Engineer: What surface does this antibody Fv cover on its target, a bacterial cupin superfamily barrel domain protein?

Target: MNKHPDSGNLVPGVAHNMTDLVTTQPGAIVSRTLTQTPVGTLTLFAFAEGQALSEHSAPFDAFVQVLAGRAEITIGGEVVSAKAGDLVVMPADIPHAVNAATDMKMLLTMFRTQQPA

Starting binder: VH: QVQLQQSGPRLVRPSQTLSLTCAISGDSDPSVFALYSWIRQSPSRGLEWLGRTDLEVKWWNDYAVSVKSRITVNPDTSRNQFTLQLNSVTPEDTALYYCAREELDFIIPSESGFVYWGQGTLVTVSS VL: QSALTQPASVSGSPGQSITISCTGTSSDVKNIYLVNWYQQHPDKAPKVLLYETSKRASGVSSRFSGSKSGNTASLTISGLQAEDQADYHCSSYIKGIGYVFGGGTKLTVL

Predicted starting complex, target first:
Amino acid sequence: MNKHPDSGNLVPGVAHNMTDLVTTQPGAIVSRTLTQTPVGTLTLFAFAEGQALSEHSAPFDAFVQVLAGRAEITIGGEVVSAKAGDLVVMPADIPHAVNAATDMKMLLTMFRTQQPA
Amino acid sequence: QVQLQQSGPRLVRPSQTLSLTCAISGDSDPSVFALYSWIRQSPSRGLEWLGRTDLEVKWWNDYAVSVKSRITVNPDTSRNQFTLQLNSVTPEDTALYYCAREELDFIIPSESGFVYWGQGTLVTVSS
Amino acid sequence: QSALTQPASVSGSPGQSITISCTGTSSDVKNIYLVNWYQQHPDKAPKVLLYETSKRASGVSSRFSGSKSGNTASLTISGLQAEDQADYHCSSYIKGIGYVFGGGTKLTVL
Repeated sequence: MNKHPDSGNLVPGVAHNMTDLVTTQPGAIVSRTLTQTPVGTLTLFAFAEGQALSEHSAPFDAFVQVLAGRAEITIGGEVVSAKAGDLVVMPADIPHAVNAATDMKMLLTMFRTQQPA
Repeated sequence: QVQLQQSGPRLVRPSQTLSLTCAISGDSDPSVFALYSWIRQSPSRGLEWLGRTDLEVKWWNDYAVSVKSRITVNPDTSRNQFTLQLNSVTPEDTALYYCAREELDFIIPSESGFVYWGQGTLVTVSS
Repeated sequence: QSALTQPASVSGSPGQSITISCTGTSSDVKNIYLVNWYQQHPDKAPKVLLYETSKRASGVSSRFSGSKSGNTASLTISGLQAEDQADYHCSSYIKGIGYVFGGGTKLTVL
């Protein structure tokens, strides 16, 4: 299992439908990294209903855009419900978890935040 | 495996700057990136985290609120090392200083604790 | 004064189980969510045992387990062995402050 999926680099200059780039698998979470640089990542996820990313924390802001289905996102102990078209900000250093309320697809964008000198 | 090797002076006079270096060597797992910290330990205060840096994103630092007015952690990517500078030291800064590394997964970055530690440097601040 | 409170010492006999607590005790640490645990033998650097409250670091015996209830995290060591005699530290990252460590617990194996 690839913990860091190879970037199947997307063809530049061509429109890509994100929901077509990742396929839901029964009982699983599938990921596909679209781009990875030292300053950030874009990663697609497909969750089967009931699958979850357990609570964790990171020193970088992350952004969840729900593309299909519904998610329940816990941030600092508070649950946020999100559906297709919604954006949820997961702030740096606040524990969070993601639970798929249905089969669900999302884009995770993470920036390694730069701080003023 | 990753190894952290510390260097720097063991005696610093009050009001001066404490400066230590941590050199990084060995093979790292390409599926992770790392953050590098300075942590000190004294009998009176126990373990204290001071701050951390990212060697790949030079402007990224995170400092403990208790020292952020006095601390700088500088990455040096070309020599695969990082430094601690703690300004205006007093005898209360006397401690055993460690550098340490935490590893984060690129896909779902999460803090995994300090998995690698340097050997420690006892720094005494006195006249 | 530490924002995370641990008992100063605990003791147990070989083969027994013991638990070391770590409690948030200041207004800045009202809800601890994720706790790391470190073991430290004399004259050695700390070694991570658990991260994210209950996940064992690589190579750590299943005799070490972690849990959290409310604002208190617990490290449990089952089947005590002589080599478990050490200092144990909890730690958590608190937004706005940074990593904080508990005061440490000296475990004596009788």

Analyst: It covers a partly hydrophobic patch of strands and the loops around it. All structures and effects on binding here come from computer prediction, not laboratory measurement. H: and L: mark the binder's heavy and light chains, target residues have no prefix, and numbering is sequential along each chain.

Engineer: The first round puts histidine in place of H:Arg52. The variant and the start are predicted to bind about equally: true or false?

Analyst: False; the variant is far worse. This CDR-H2 arginine only grazes Pro59 and Asp93, yet histidine leaves no reliable pose. Such light contacts don't explain the loss.

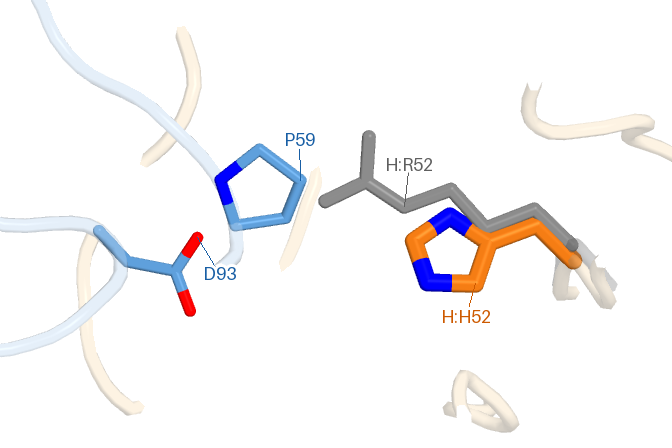
Histidine (orange) in place of H:Arg52 (gray), overlaid on the earlier pose, with target Pro59 and Asp93 (blue). The close-ups each come from a single predicted structure, whose polar contacts are dashed; the discussion ignores those that don't recur across predictions.

Engineer: Does tyrosine in place of H:Val57, with arginine in place of L:Tyr33, favour binding or disfavour it?

Analyst: It strongly disfavours predicted binding. H:Val57 rests against Arg112, while L:Tyr33 contacts Pro95 and hydrogen-bonds to the Gly76 backbone. The variant cannot be placed with confidence, and neither substitution can be blamed alone.

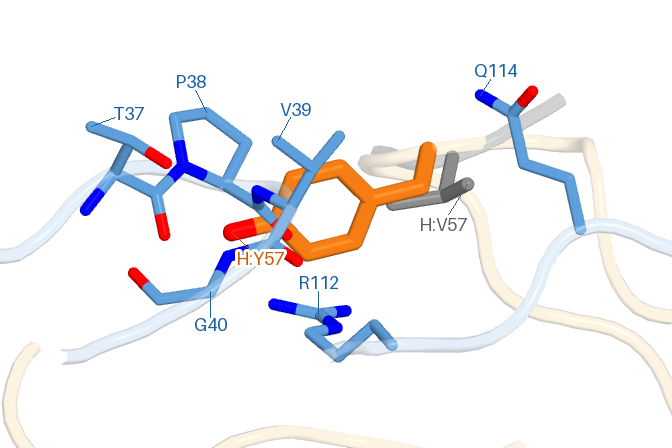
Tyrosine in place of H:Val57, overlaid on the earlier pose near Pro38, Val39 and Arg112.

Engineer: True or false: with glutamine in place of L:Tyr33, the binder no longer binds as well.

Analyst: False; predicted binding is about the same. Glutamine keeps this CDR-L1 position against Pro95 but gives up Gly76, suggesting that hydrogen bond is dispensable.

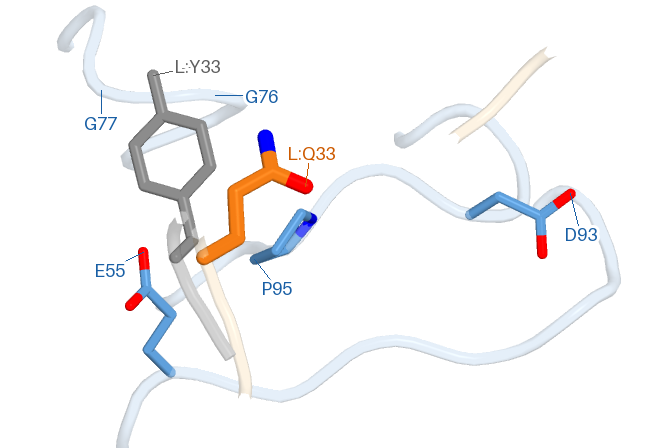
Glutamine in place of L:Tyr33, near Gly76 and Pro95.

Engineer: Is binding worse or better with lysine in place of H:Arg52?

Analyst: Far worse in the prediction, with no dependable pose. Keeping a positive charge near Asp93 is not enough, so arginine's reach or its flat, hydrogen-bonding guanidinium group may matter.

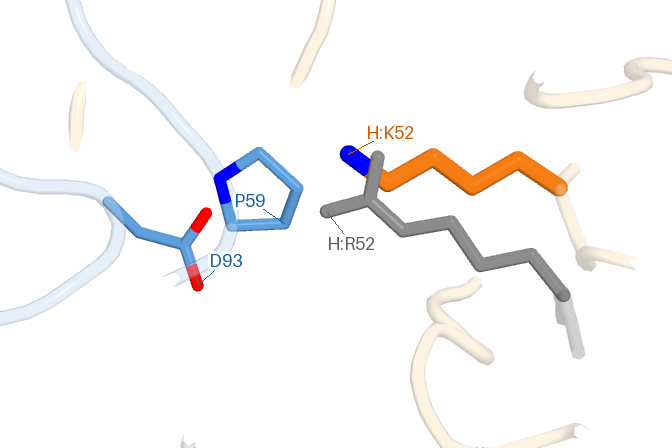
Lysine in place of H:Arg52, near Pro59 and Asp93.

Engineer: Suppose I claim that alanine in place of H:Ile108 leaves binding about equal.

Analyst: False; computed binding is far worse. This CDR-H3 isoleucine nestles against Phe45, Leu53 and His56. Alanine yields no trustworthy pose, perhaps because a methyl group cannot fill that space.

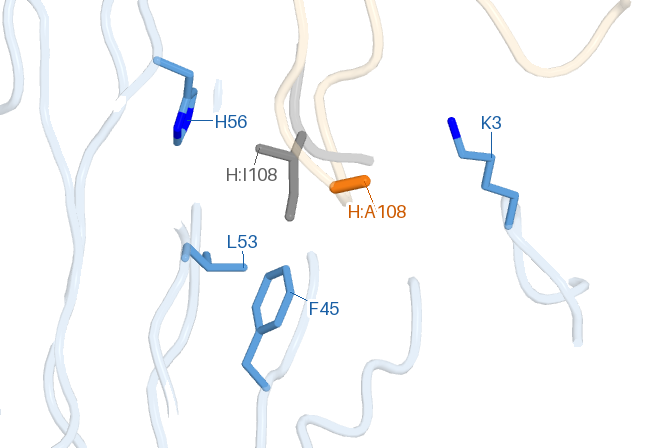
Alanine in place of H:Ile108, overlaid on the earlier pose near Phe45, Leu53 and His56.

Engineer: Does serine in place of H:Asn61 favour binding or disfavour it?

Analyst: Neither, the prediction suggests. Both small, neutral side chains just brush Gln115 from CDR-H2. The start remains the best design so far.

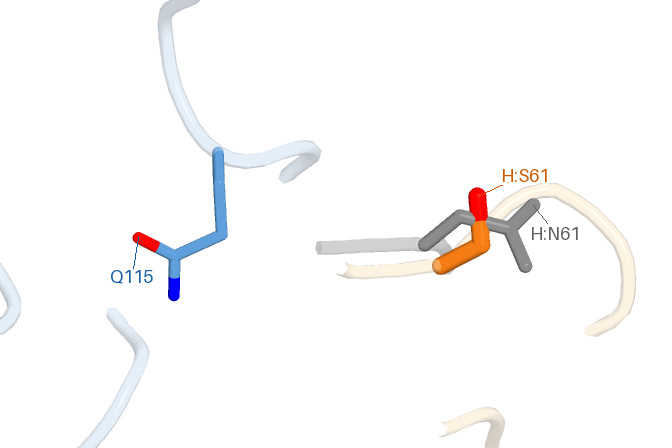
Serine in place of H:Asn61, near Gln115.

Engineer: With lysine in place of H:Phe106, the binder no longer binds as well. True or false?

Analyst: False; it is predicted to bind far better and becomes the best design so far. Both CDR-H3 residues lie against Gln36, a polar neighbour that may suit lysine better. Elsewhere, H:Glu56 and H:Val57 gain contact with Pro38, and H:Val57 with Val39, although H:Glu111 loses its backbone hydrogen bond to Ser57.

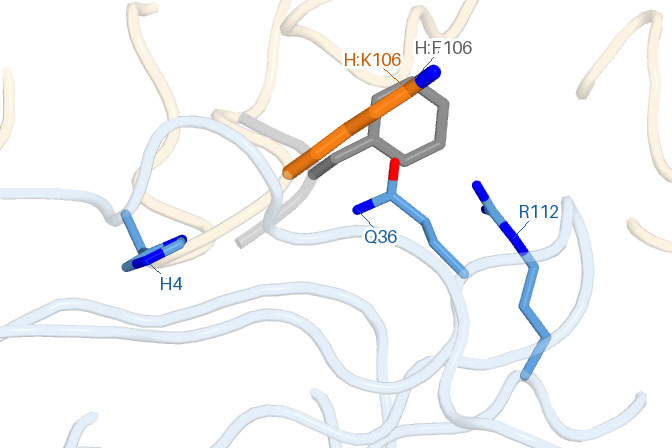
Lysine in place of H:Phe106, with His4, Gln36 and Arg112.

Engineer: On that background, is binding worse or better with serine in place of H:Glu111?

Analyst: Better, as modelled, so serine is carried forward. The glutamate sits close to Asp93, and a neutral residue probably relieves that repulsion. Serine itself only skims Ser57, while H:Lys106 gains a backbone hydrogen bond to Gln36 and H:Arg52 loses a salt bridge with Asp93.

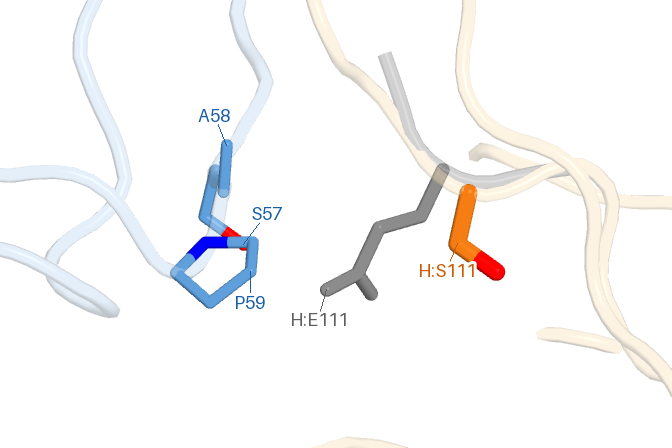
Serine in place of H:Glu111, near Ser57, Ala58 and Pro59.

Engineer: With aspartate in place of H:Asn61, binding about equals the best design so far. True or false?

Analyst: False; it is expected to be far worse. The faint Gln115 contact disappears, and neighbours shift: H:Glu56 leaves Pro38 for a salt bridge with Arg112, H:Trp59 leaves Arg112, and H:Phe33 leaves Phe60. H:Arg52 regains its salt bridge too. Since serine is tolerated here, the added charge may unsettle the loop.

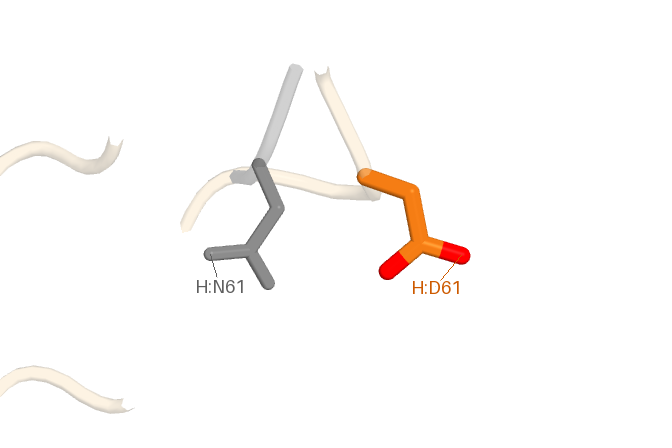
Aspartate in place of H:Asn61, with the old binder overlaid on the new pose and no target residue near enough to draw.

Engineer: Does arginine in place of H:Pro109, with tryptophan in place of L:Tyr33, favour binding or disfavour it?

Analyst: It favours predicted binding, and both are kept. Arginine lies against Phe60 and Met110, as proline does. Tryptophan only grazes Pro95, giving up tyrosine's contacts with Glu55, Gly76 and Gly77, and H:Ile108 loses Phe45 and Leu53. These contacts don't explain the gain, and this round alone cannot assign credit.

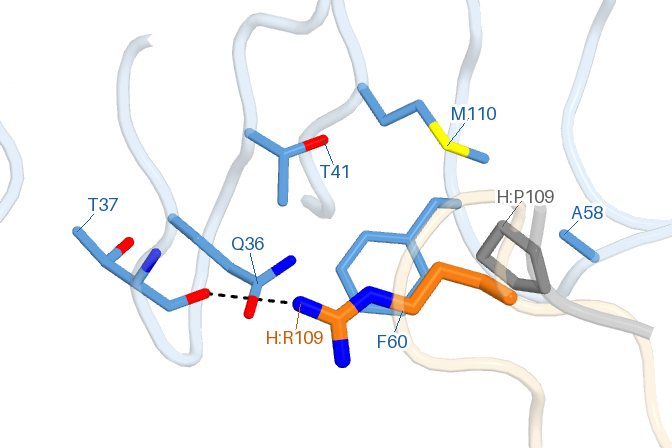
Arginine in place of H:Pro109, near Gln36, Phe60 and Met110.

Engineer: Take aspartate in place of L:Asn31 and tyrosine in place of L:Trp33. Is it true that binding stays about equal?

Analyst: True, in the prediction. Neither residue at L:31 holds a steady target contact, and tyrosine settles against Glu55 and Pro95 without evident benefit. The pair is not kept.

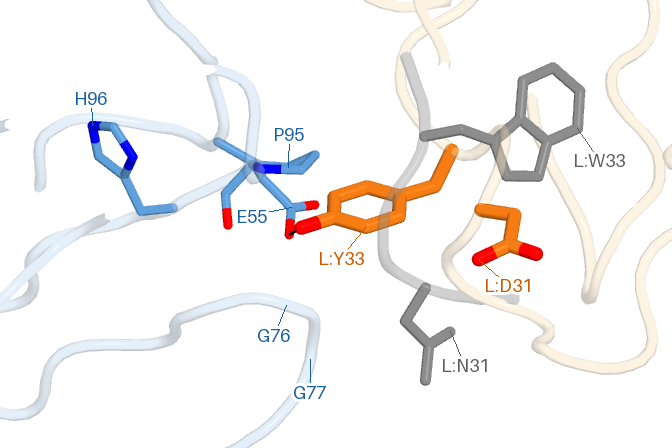
Tyrosine in place of L:Trp33 and aspartate in place of L:Asn31, with Glu55, Gly76 and Pro95.

Engineer: Does tyrosine in place of L:Trp33, on its own, favour binding or disfavour it?

Analyst: Neither, as modelled, so tryptophan stays. Tyrosine recovers Glu55, Gly77, Pro95 and the Gly76 hydrogen bond, yet the fuller contact brings no advantage. That points to H:Arg109 as the likely source of the earlier pair's gain.

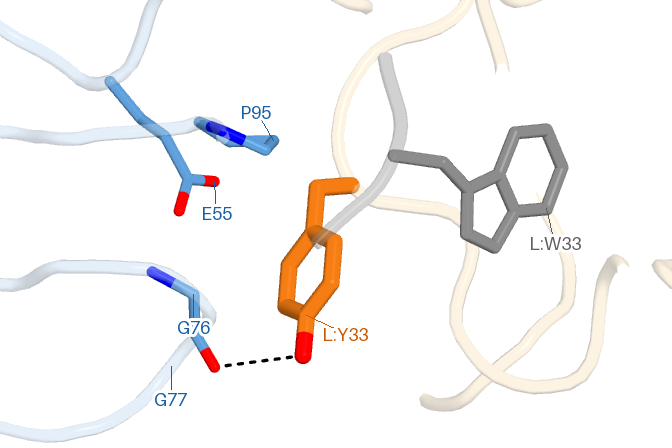
Tyrosine in place of L:Trp33, near Glu55, Gly76, Gly77 and Pro95.

Engineer: True or false: with glycine in place of H:Arg52 and leucine in place of H:Asp54, the binder no longer binds as well.

Analyst: True; predicted binding is far worse, and no convincing pose emerges. Leucine cannot reproduce aspartate's salt bridge with Arg112, and glycine removes the side chain near Pro59 and Asp93. Other replacements of H:Arg52 do badly alone, so the salt bridge's share is unknown.

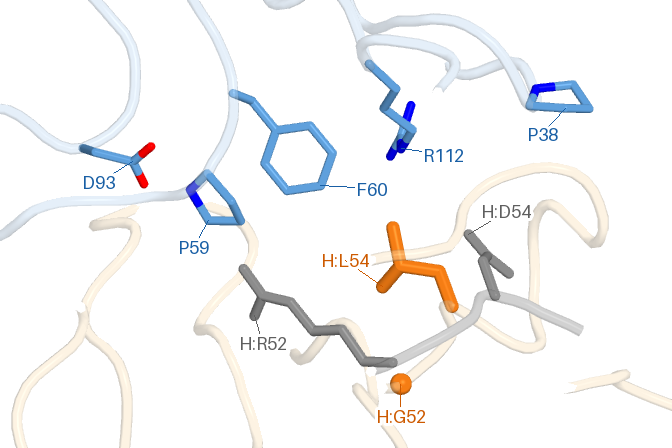
Leucine in place of H:Asp54 and glycine in place of H:Arg52, with Pro59, Asp93 and Arg112.

Engineer: Is binding worse or better with proline in place of H:Ser110?

Analyst: Far worse, by prediction. Both residues touch His56, and H:Arg109 now sits near the similarly charged Arg112. Proline restricts the backbone and removes an amide hydrogen, which may not suit this stretch of CDR-H3.

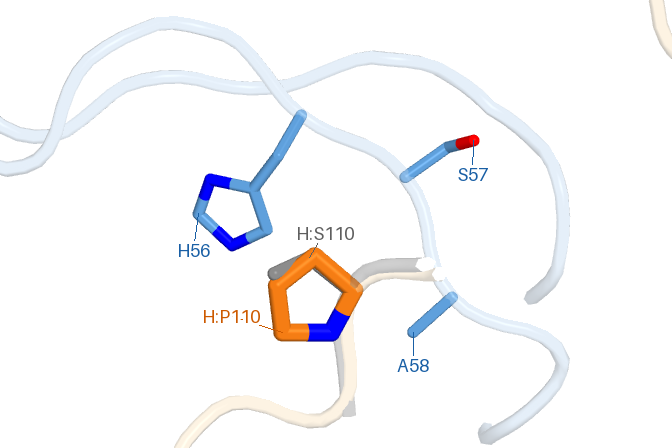
Proline in place of H:Ser110, near His56, Ser57 and Ala58.

Engineer: Phenylalanine in place of L:Leu34 leaves binding about equal. True or false?

Analyst: False; modelled binding is worse. The ring keeps His56, Ser57 and Pro95 but loses Glu55, and H:Phe33 comes away from Phe60. The smaller leucine probably fits better between these target loops.

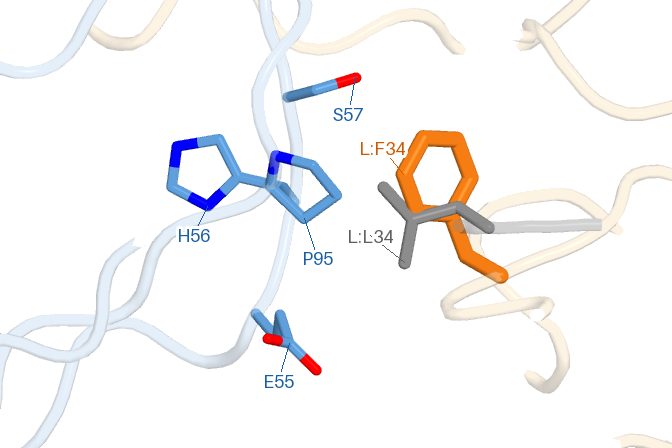
Phenylalanine in place of L:Leu34, near Glu55, His56, Ser57 and Pro95.

Engineer: Does asparagine in place of H:Ser110, with aspartate in place of L:Glu52, favour binding or disfavour it?

Analyst: Neither, it seems from the prediction, and the pair is not kept. Both positions stay polar and against His56. H:Arg109 approaches Arg112 here too, so that repulsion alone is unlikely to explain proline's effect.

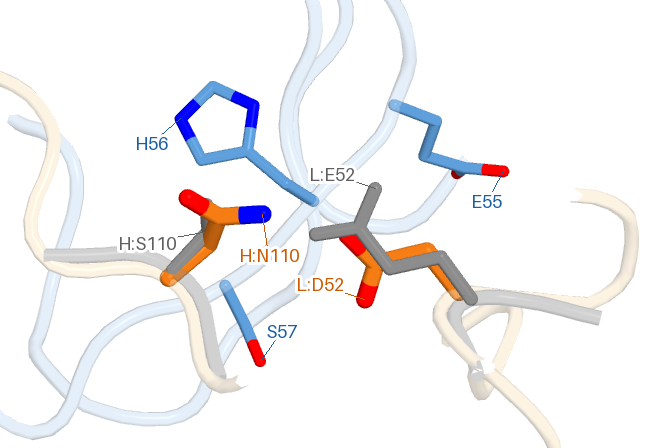
Asparagine in place of H:Ser110 and aspartate in place of L:Glu52, near Glu55, His56 and Ser57.

Engineer: Which design is best overall?

Analyst: The one carrying H:Lys106, H:Arg109, H:Ser111 and L:Trp33. It is predicted to bind far better than the start, with a confidently modelled interface.

Its sequence: VH: QVQLQQSGPRLVRPSQTLSLTCAISGDSDPSVFALYSWIRQSPSRGLEWLGRTDLEVKWWNDYAVSVKSRITVNPDTSRNQFTLQLNSVTPEDTALYYCAREELDKIIRSSSGFVYWGQGTLVTVSS VL: QSALTQPASVSGSPGQSITISCTGTSSDVKNIWLVNWYQQHPDKAPKVLLYETSKRASGVSSRFSGSKSGNTASLTISGLQAEDQADYHCSSYIKGIGYVFGGGTKLTVL

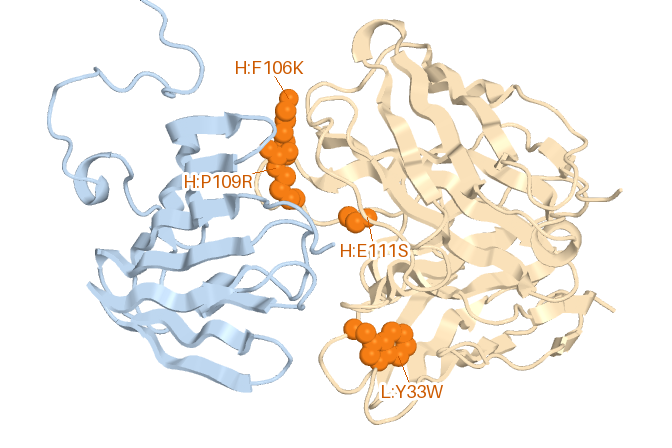
The final complex, with the target pale blue, the binder pale orange and side chains that differ from the start as orange spheres.

Engineer: What does this target want from a binder?

Analyst: The predictions favour a CDR-H3 with lysine at H:106 beside Gln36, probably arginine at H:109 over Phe60 and Met110, and a small neutral residue at H:111. Hydrophobic side chains lie alongside: H:Leu104 on Pro59, H:Ile107 on Phe45 and H:Ile108 on His56, which also accepts polar residues at H:110 and L:52.

Around that loop, they favour arginine at H:52, a neutral polar residue at H:61 and leucine at L:34. H:Asp54 pairs with Arg112 amid aromatic side chains, though its own contribution is unresolved, while L:33 tolerates tyrosine, glutamine or tryptophan. They argue against replacing H:Arg52, even with lysine, trimming H:Ile108 to alanine, negative charge at H:61 or H:111, proline at H:110 and phenylalanine at L:34.